Researcher: The target is 2-amino-thiazoline-4-carboxylic acid hydrolase from Pseudomonadota, possibly just one domain of it, and the binder is a nanobody.

Target sequence: MVKRLGEDEAQSILDAAIRQAAIAEGANLASQAPNGETSMKSFIDHFELWTRGGALEVEVHQATDERFEFDVTRCRYSETYQEMGLGHIGQLLSCNRDECFCEGYDPKIKLERKQTIMAGDARCTFRYRYETENN

Starting nanobody: EVQLVESGGGLVQAGGSLRLSCAASGSISSGSDMGWYRQAPGKQRVVVASIFPLGIALYSNSVKGRFTISRDNAKNTVYLQMNSLKPEDTAVYYCWLPGFPYLEYWGQGTQVTVSS

Backbone model:
């Protein structure tokens, strides 16, 4: 745990600020969609933004209207936080953004991610699904 | 797109101080972190400091207590105040800004040389 000022409260405040910013960025990207209409397909069309900078290496497994599934096999963000001695809060500083970003983009898109490199796993397992309604 | 321009590098004697600035040409999200990296001759580029929302700053162990990172969101600028400089701080210093979700923008670098 990072040594800091009354630190559970400071982490909670930082976490909320980071999550709120990620939701806002997802919503901003969604506002650029024609007629404000988003879908799994439109979300996938933005995937190049995840890899353009070279911070992530990925292996895509499935990309349909209902499922978008890929693994991250290398994450320079994780490497950076480890170099700073901050790997233990890297989930809060970085990885928690991912589900908030998709929530902001389209709340019907749900992320399940059971493994992350930041937590010590060999890869991050991104499993997005488009949640359908029963009516 | 965002362009980053560093300034403030130069030659300084050991024990001296420098202040680096990095100005962004576009709007920076208030929720974005920003940071400084450096690359010494013959070495890989490594992180020096990062600043997160609400002004929360993180430092590599080699610079803690000597360097201070800060940001002015109204000016889209991040600063690195470098005090008690040592010859091993000699490097090209690069400003770094992530874009959402995982984009990266880099400045051109500014040379810092610390003489003994």

How does it sit?

Modeller: Every structure and outcome here is a prediction, with no binding measurements behind it. Numbering is sequential along each chain, without an antibody scheme.

The nanobody lies against a mostly helical surface. Its CDR2 covers a hydrophobic patch that includes the target's Leu14, Ala17, Leu86 and Leu93. CDR3 reaches the target's Trp50, Tyr77 and Phe101, with binder Tyr102 hydrogen-bonding to target Asp98 and binder Glu104 forming a salt bridge with target Arg76. CDR1 touches the target's Glu25, and the framework meets its Thr80 and Met84.

Researcher: What does P98F do in the binder's CDR3?

Modeller: The modelled interface deteriorates, so the starting design remains the baseline. Phenylalanine rests on the target's Tyr77 as proline does, but the pose shifts. Binder Leu58 gains contacts, while binder Pro101 and Leu103 both leave the target's Leu49. The larger ring may be hard to accommodate, or the loop may depend on proline's rigidity.

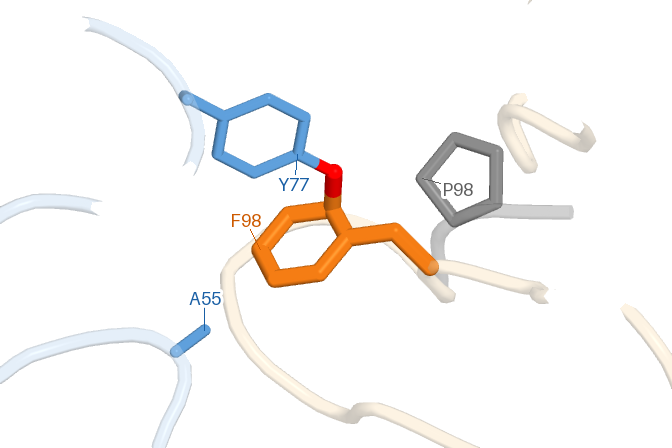
P98F beside the target's Ala55 and Tyr77, with the old side chain gray, the new one orange and target residues blue. Throughout, dashed lines are the polar contacts of just the one model drawn; the discussion ignores those that don't recur across predictions.

Researcher: And I56L, in CDR2?

Modeller: The modelled interface is essentially unchanged, and the baseline stays. Isoleucine packs against the target's Leu14, whereas leucine only grazes Leu14 and Leu93. Nearby, binder Leu54 picks up target Ile13, which may offset the looser fit.

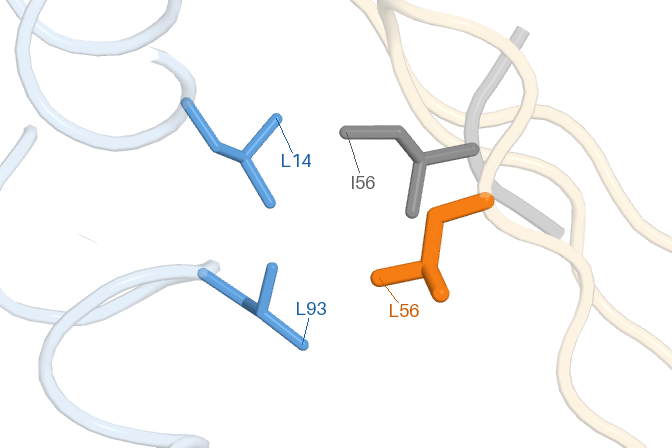
I56L with the target's Leu14 and Leu93.

Researcher: How does D33E fare in CDR1?

Modeller: It improves the modelled interface and becomes the baseline. Aspartate hardly reaches the target's Tyr81 and Arg97, but glutamate makes a hydrogen bond to Tyr81. Its extra methylene probably brings the carboxylate within range of the hydroxyl. Binder Phe52 also trades target Tyr81 for Leu14 and Ile18, and binder Leu58 gains target Met84.

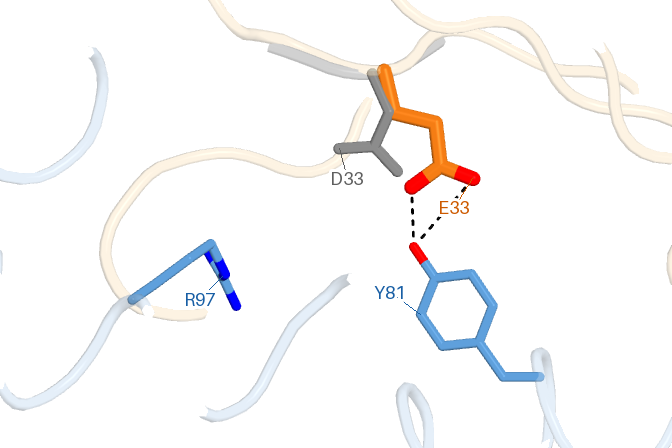
D33E with the target's Tyr81 and Arg97.

Researcher: What about I56R on that baseline?

Modeller: The modelled interface deteriorates sharply, and Ile56 stays. The contact with the target's Leu14 gives way to a complex that cannot be placed with confidence, so there are no new contacts to interpret. Since leucine is tolerated here, a long, charged side chain is probably ill suited to this nonpolar patch.

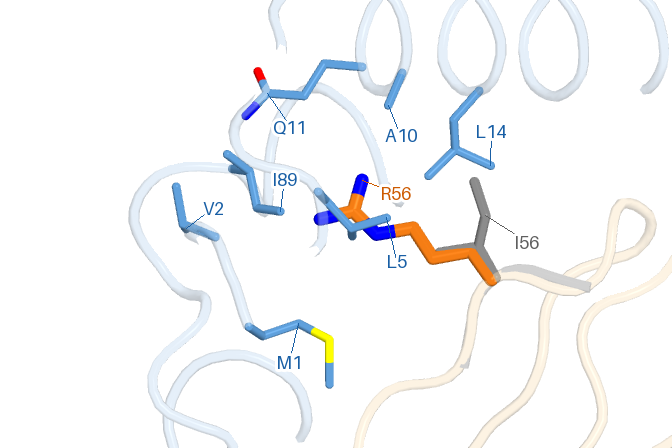
I56R laid onto the baseline's pose, near target residues including Ala10, Gln11, Leu14 and Ile89.

Researcher: What follows from F100L in CDR3?

Modeller: The modelled interface deteriorates, and the substitution is dropped. Phenylalanine spans the target's Ala21, Ala22, Glu25, Arg97 and Phe101, while leucine keeps only Glu25 and Phe101. Binder Ser29 also loses its packing against target Glu25. Hydrophobicity alone seems insufficient where a broad, flat ring can cover more surface.

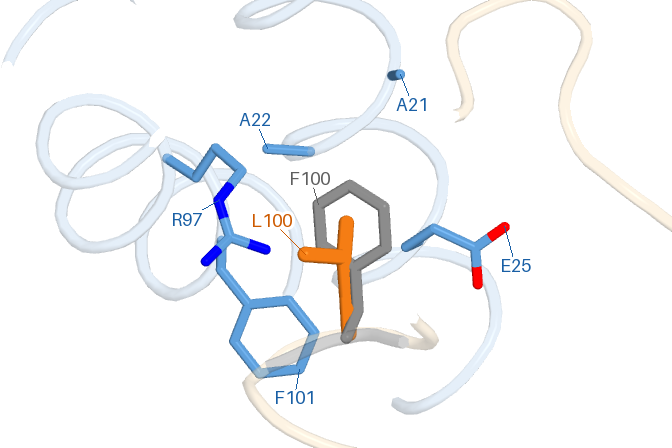
F100L among the target's Ala21, Ala22, Glu25, Arg97 and Phe101.

Researcher: And the candidate with Y102N, further along that loop?

Modeller: It brings a large deterioration of the modelled interface, so Tyr102 stays. Tyrosine lies against the target's Trp50, Leu56, Tyr77 and Asp98, and hydrogen-bonds to Asp98. Asparagine retains Trp50 and Leu56 but loses the rest, presumably because it is too short. The backbone of binder Pro101 also loses a hydrogen bond to target Arg97.

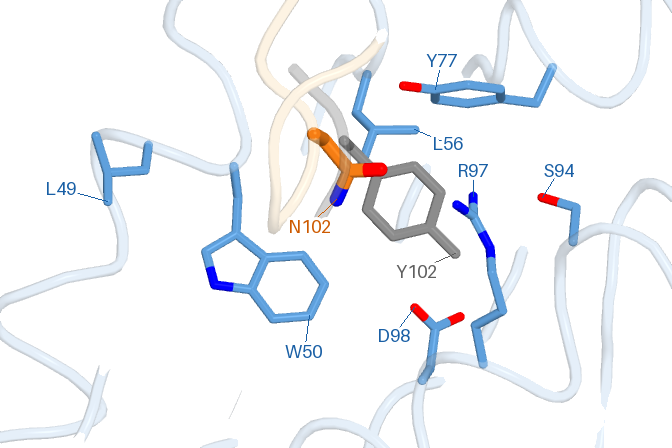
Y102N with target residues including Trp50, Leu56, Tyr77 and Asp98.

Researcher: What happens with G99K, also in CDR3?

Modeller: The modelled interface improves, and Lys99 joins Glu33 in the baseline. Glycine brushes the target's Tyr77 and Arg97, and lysine merely brushes Tyr77. Elsewhere, binder Val47 gains target Glu83, while binder Ser29 loses packing against target Glu25. These contacts don't explain the gain, though replacing a flexible glycine might steady the loop.

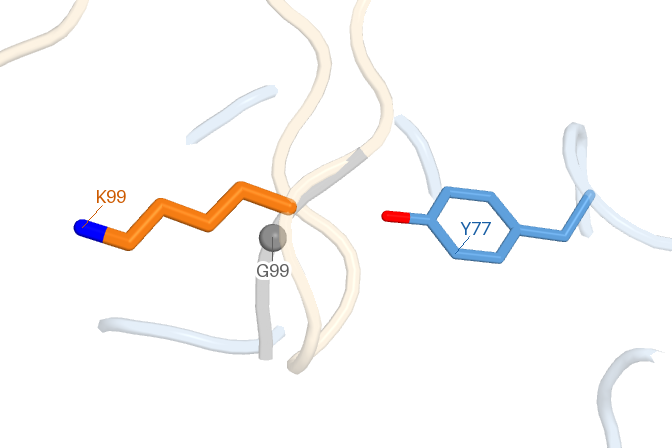
G99K beside the target's Tyr77.

Researcher: How about L58D in CDR2?

Modeller: Here the modelled interface deteriorates severely, and Leu58 is kept. Leucine nestles among the target's Tyr81, Met84, Leu86 and Leu93, but aspartate touches only Leu86. It probably pays both for the lost packing and for putting a water-loving carboxylate among greasy side chains.

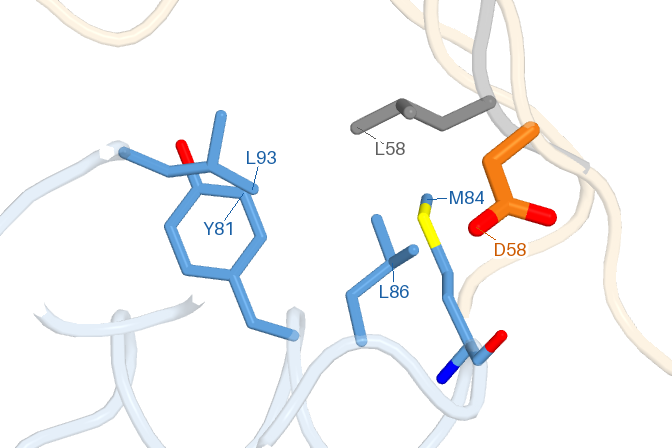
L58D with the target's Tyr81, Met84, Leu86 and Leu93.

Researcher: And L54V in the same loop?

Modeller: This candidate improves the modelled interface and takes over as the baseline. Leucine by now only skims the target's Ile13 and Ala17, whereas valine packs against Ile13. Binder Ile56 gains target Ala10 and Ile13, suggesting that the shorter side chain lets CDR2 settle closer to that helix. CDR3 gives up some packing, but the backbone of binder Tyr102 gains a hydrogen bond to target Tyr77.

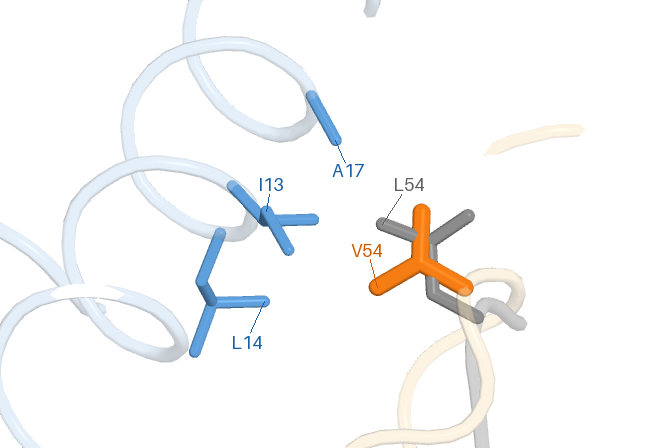
L54V beside the target's Ile13, Leu14 and Ala17.

Researcher: What does Y102R do in CDR3?

Modeller: The modelled interface deteriorates, so tyrosine stays. Arginine preserves the packing against the target's Trp50, Leu56 and Tyr77, replaces the hydrogen bond to Asp98 with a salt bridge, and adds hydrogen bonds to Ser94 and the backbone of Leu49. However, its positive charge sits near the target's Arg97 and Arg113, and the backbone hydrogen bonds from binder positions 99 and 102 to target Tyr77 disappear. Its reach may explain why it costs less than asparagine, while repulsion may keep it behind tyrosine.

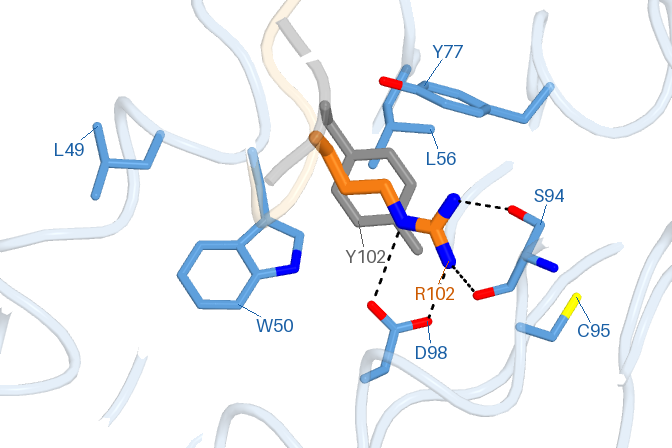
Y102R with target residues including Trp50, Leu56, Tyr77, Ser94 and Asp98.

Researcher: How does E33Y turn out in CDR1?

Modeller: The modelled interface deteriorates greatly, and Glu33 remains. Tyrosine still touches the target's Tyr81, but without glutamate's hydrogen bond. The pose shifts, giving CDR3 some new contacts while the framework loses its links to the target's Arg76 and Glu83. Aspartate seems too short for this spot, and tyrosine too bulky.

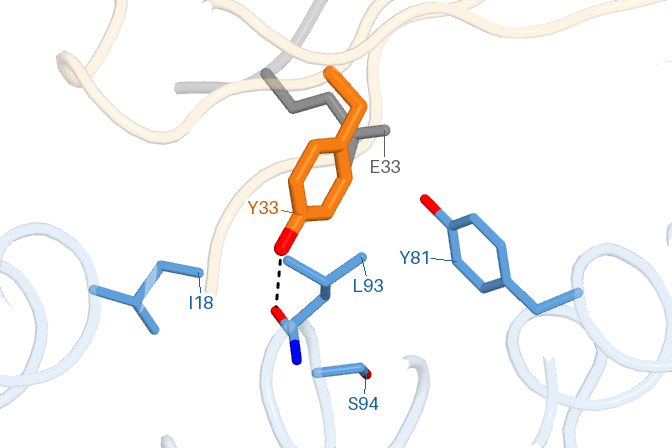
E33Y with the target's Ile18, Tyr81, Leu93 and Ser94.

Researcher: And E104D in CDR3?

Modeller: A steep deterioration of the modelled interface leaves Glu104 in place. Aspartate keeps the salt bridge to the target's Arg76 and adds a hydrogen bond to Tyr77, but no longer packs against Arg76. Binder Tyr37 loses its hydrogen bond to that arginine, and binder Trp96 and Glu33 lose packing against target Thr80 and Tyr81, respectively. Making the salt bridge with a shorter side chain may pull the surrounding contacts out of line.

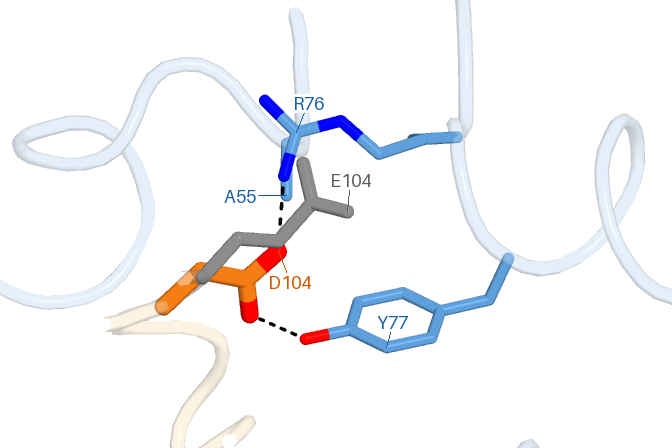
E104D with the target's Ala55, Arg76 and Tyr77.

Researcher: What about P101L in that loop?

Modeller: The modelled interface holds about level, so the baseline keeps proline. Leucine retains the contact with the target's Phe101, adds Trp50 and Arg97, and hydrogen-bonds to Arg97 through its backbone. Meanwhile, binder Glu33 loses both its packing and its hydrogen bond with target Tyr81. The local gains appear to be cancelled elsewhere.

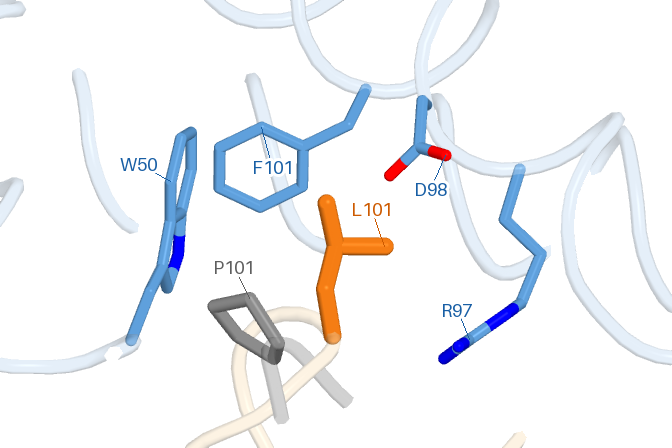
P101L among the target's Trp50, Arg97, Asp98 and Phe101.

Researcher: How does W96L fare, at the base of CDR3?

Modeller: It makes the modelled interface deteriorate heavily and is not carried forward. Tryptophan rests against the target's Thr80, whereas leucine finds no stable contact. Binder Glu33 and Leu58 also lose packing against target Tyr81, and the backbone of binder Lys99 loses its hydrogen bond to target Tyr77. The large ring may support its neighbours as well as touch the target.

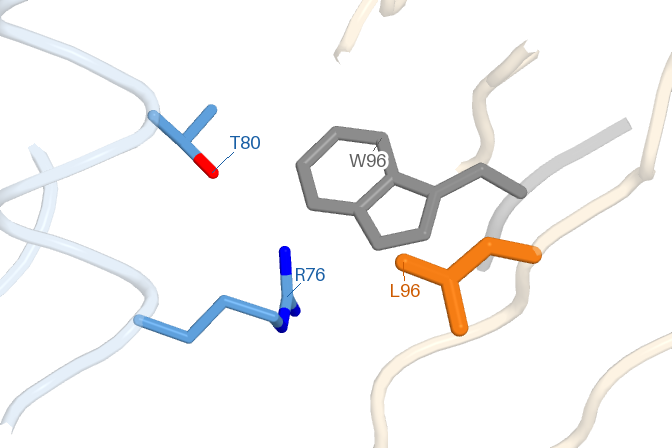
W96L with the target's Arg76 and Thr80.

Researcher: And S30E in CDR1?

Modeller: There is no appreciable change in the modelled interface, and Ser30 stays. Neither serine nor glutamate makes a lasting contact with the target, so the added charge probably faces solvent.

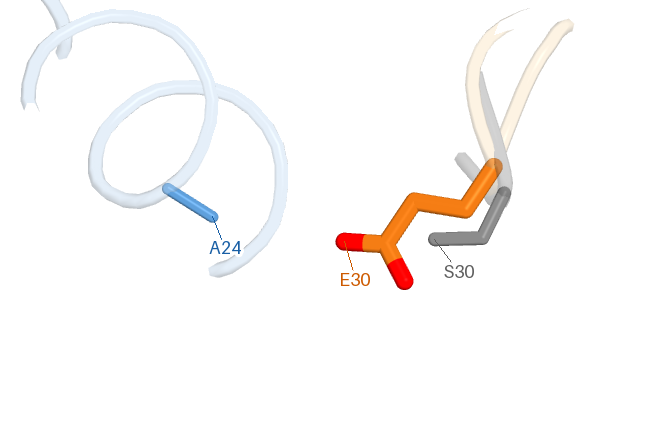
S30E with the target's Ala24.

Researcher: What does P98Q do in CDR3?

Modeller: The modelled interface deteriorates, so Pro98 is retained. Glutamine keeps the packing against the target's Tyr77 and adds a hydrogen bond to Arg97. Despite some other gains, binder Glu33, Val47 and Ile56 lose packing against target Tyr81, Glu83 and Ile13, respectively. With phenylalanine also unfavorable, proline's compact, rigid ring may help position the whole binder.

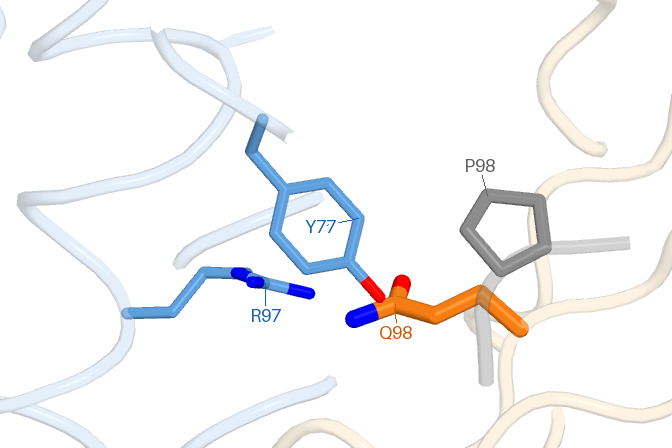
P98Q with the target's Tyr77 and Arg97.

Researcher: Which design comes out best overall?

Modeller: The one carrying D33E, L54V and G99K. Its modelled interface is greatly improved over the start and is predicted with confidence.

Final nanobody: EVQLVESGGGLVQAGGSLRLSCAASGSISSGSEMGWYRQAPGKQRVVVASIFPVGIALYSNSVKGRFTISRDNAKNTVYLQMNSLKPEDTAVYYCWLPKFPYLEYWGQGTQVTVSS

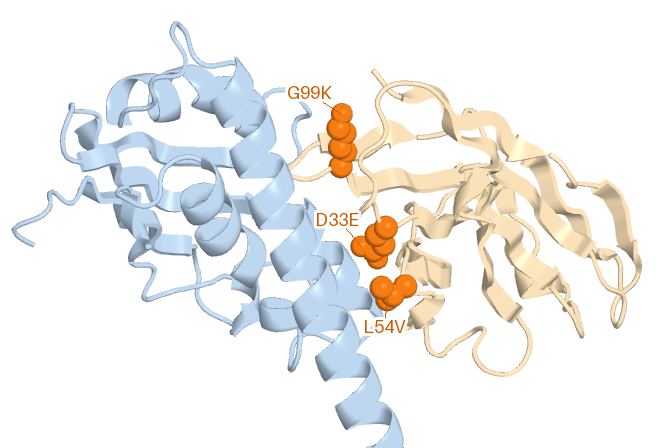
The whole final complex, with the target pale blue, the binder pale orange and the side chains that differ from the start as orange spheres.

Researcher: So what does this target want from a binder?

Modeller: The predictions favor nonpolar CDR2 side chains against the target's hydrophobic patch: compact valine at binder position 54, isoleucine or leucine at 56, and leucine at 58, alongside Phe52. Arginine at 56 and aspartate at 58 are strongly disfavored.

In CDR3, they favor the large aromatics Trp96, Phe100 and Tyr102, the last reaching the target's Asp98. They also favor proline at binder position 98 and, for less clear reasons, lysine over glycine at 99. Positions 30 and 101 tolerate the substitutions tried.

For polar contacts, length appears to matter as much as charge. Glutamate is preferred to aspartate both at binder position 33, facing target Tyr81, and at 104, facing target Arg76. The predictions argue against shortening those side chains, putting a bulky ring at 33, shrinking the CDR3 aromatics, or adding a hydrogen bond or salt bridge at the expense of the surrounding fit.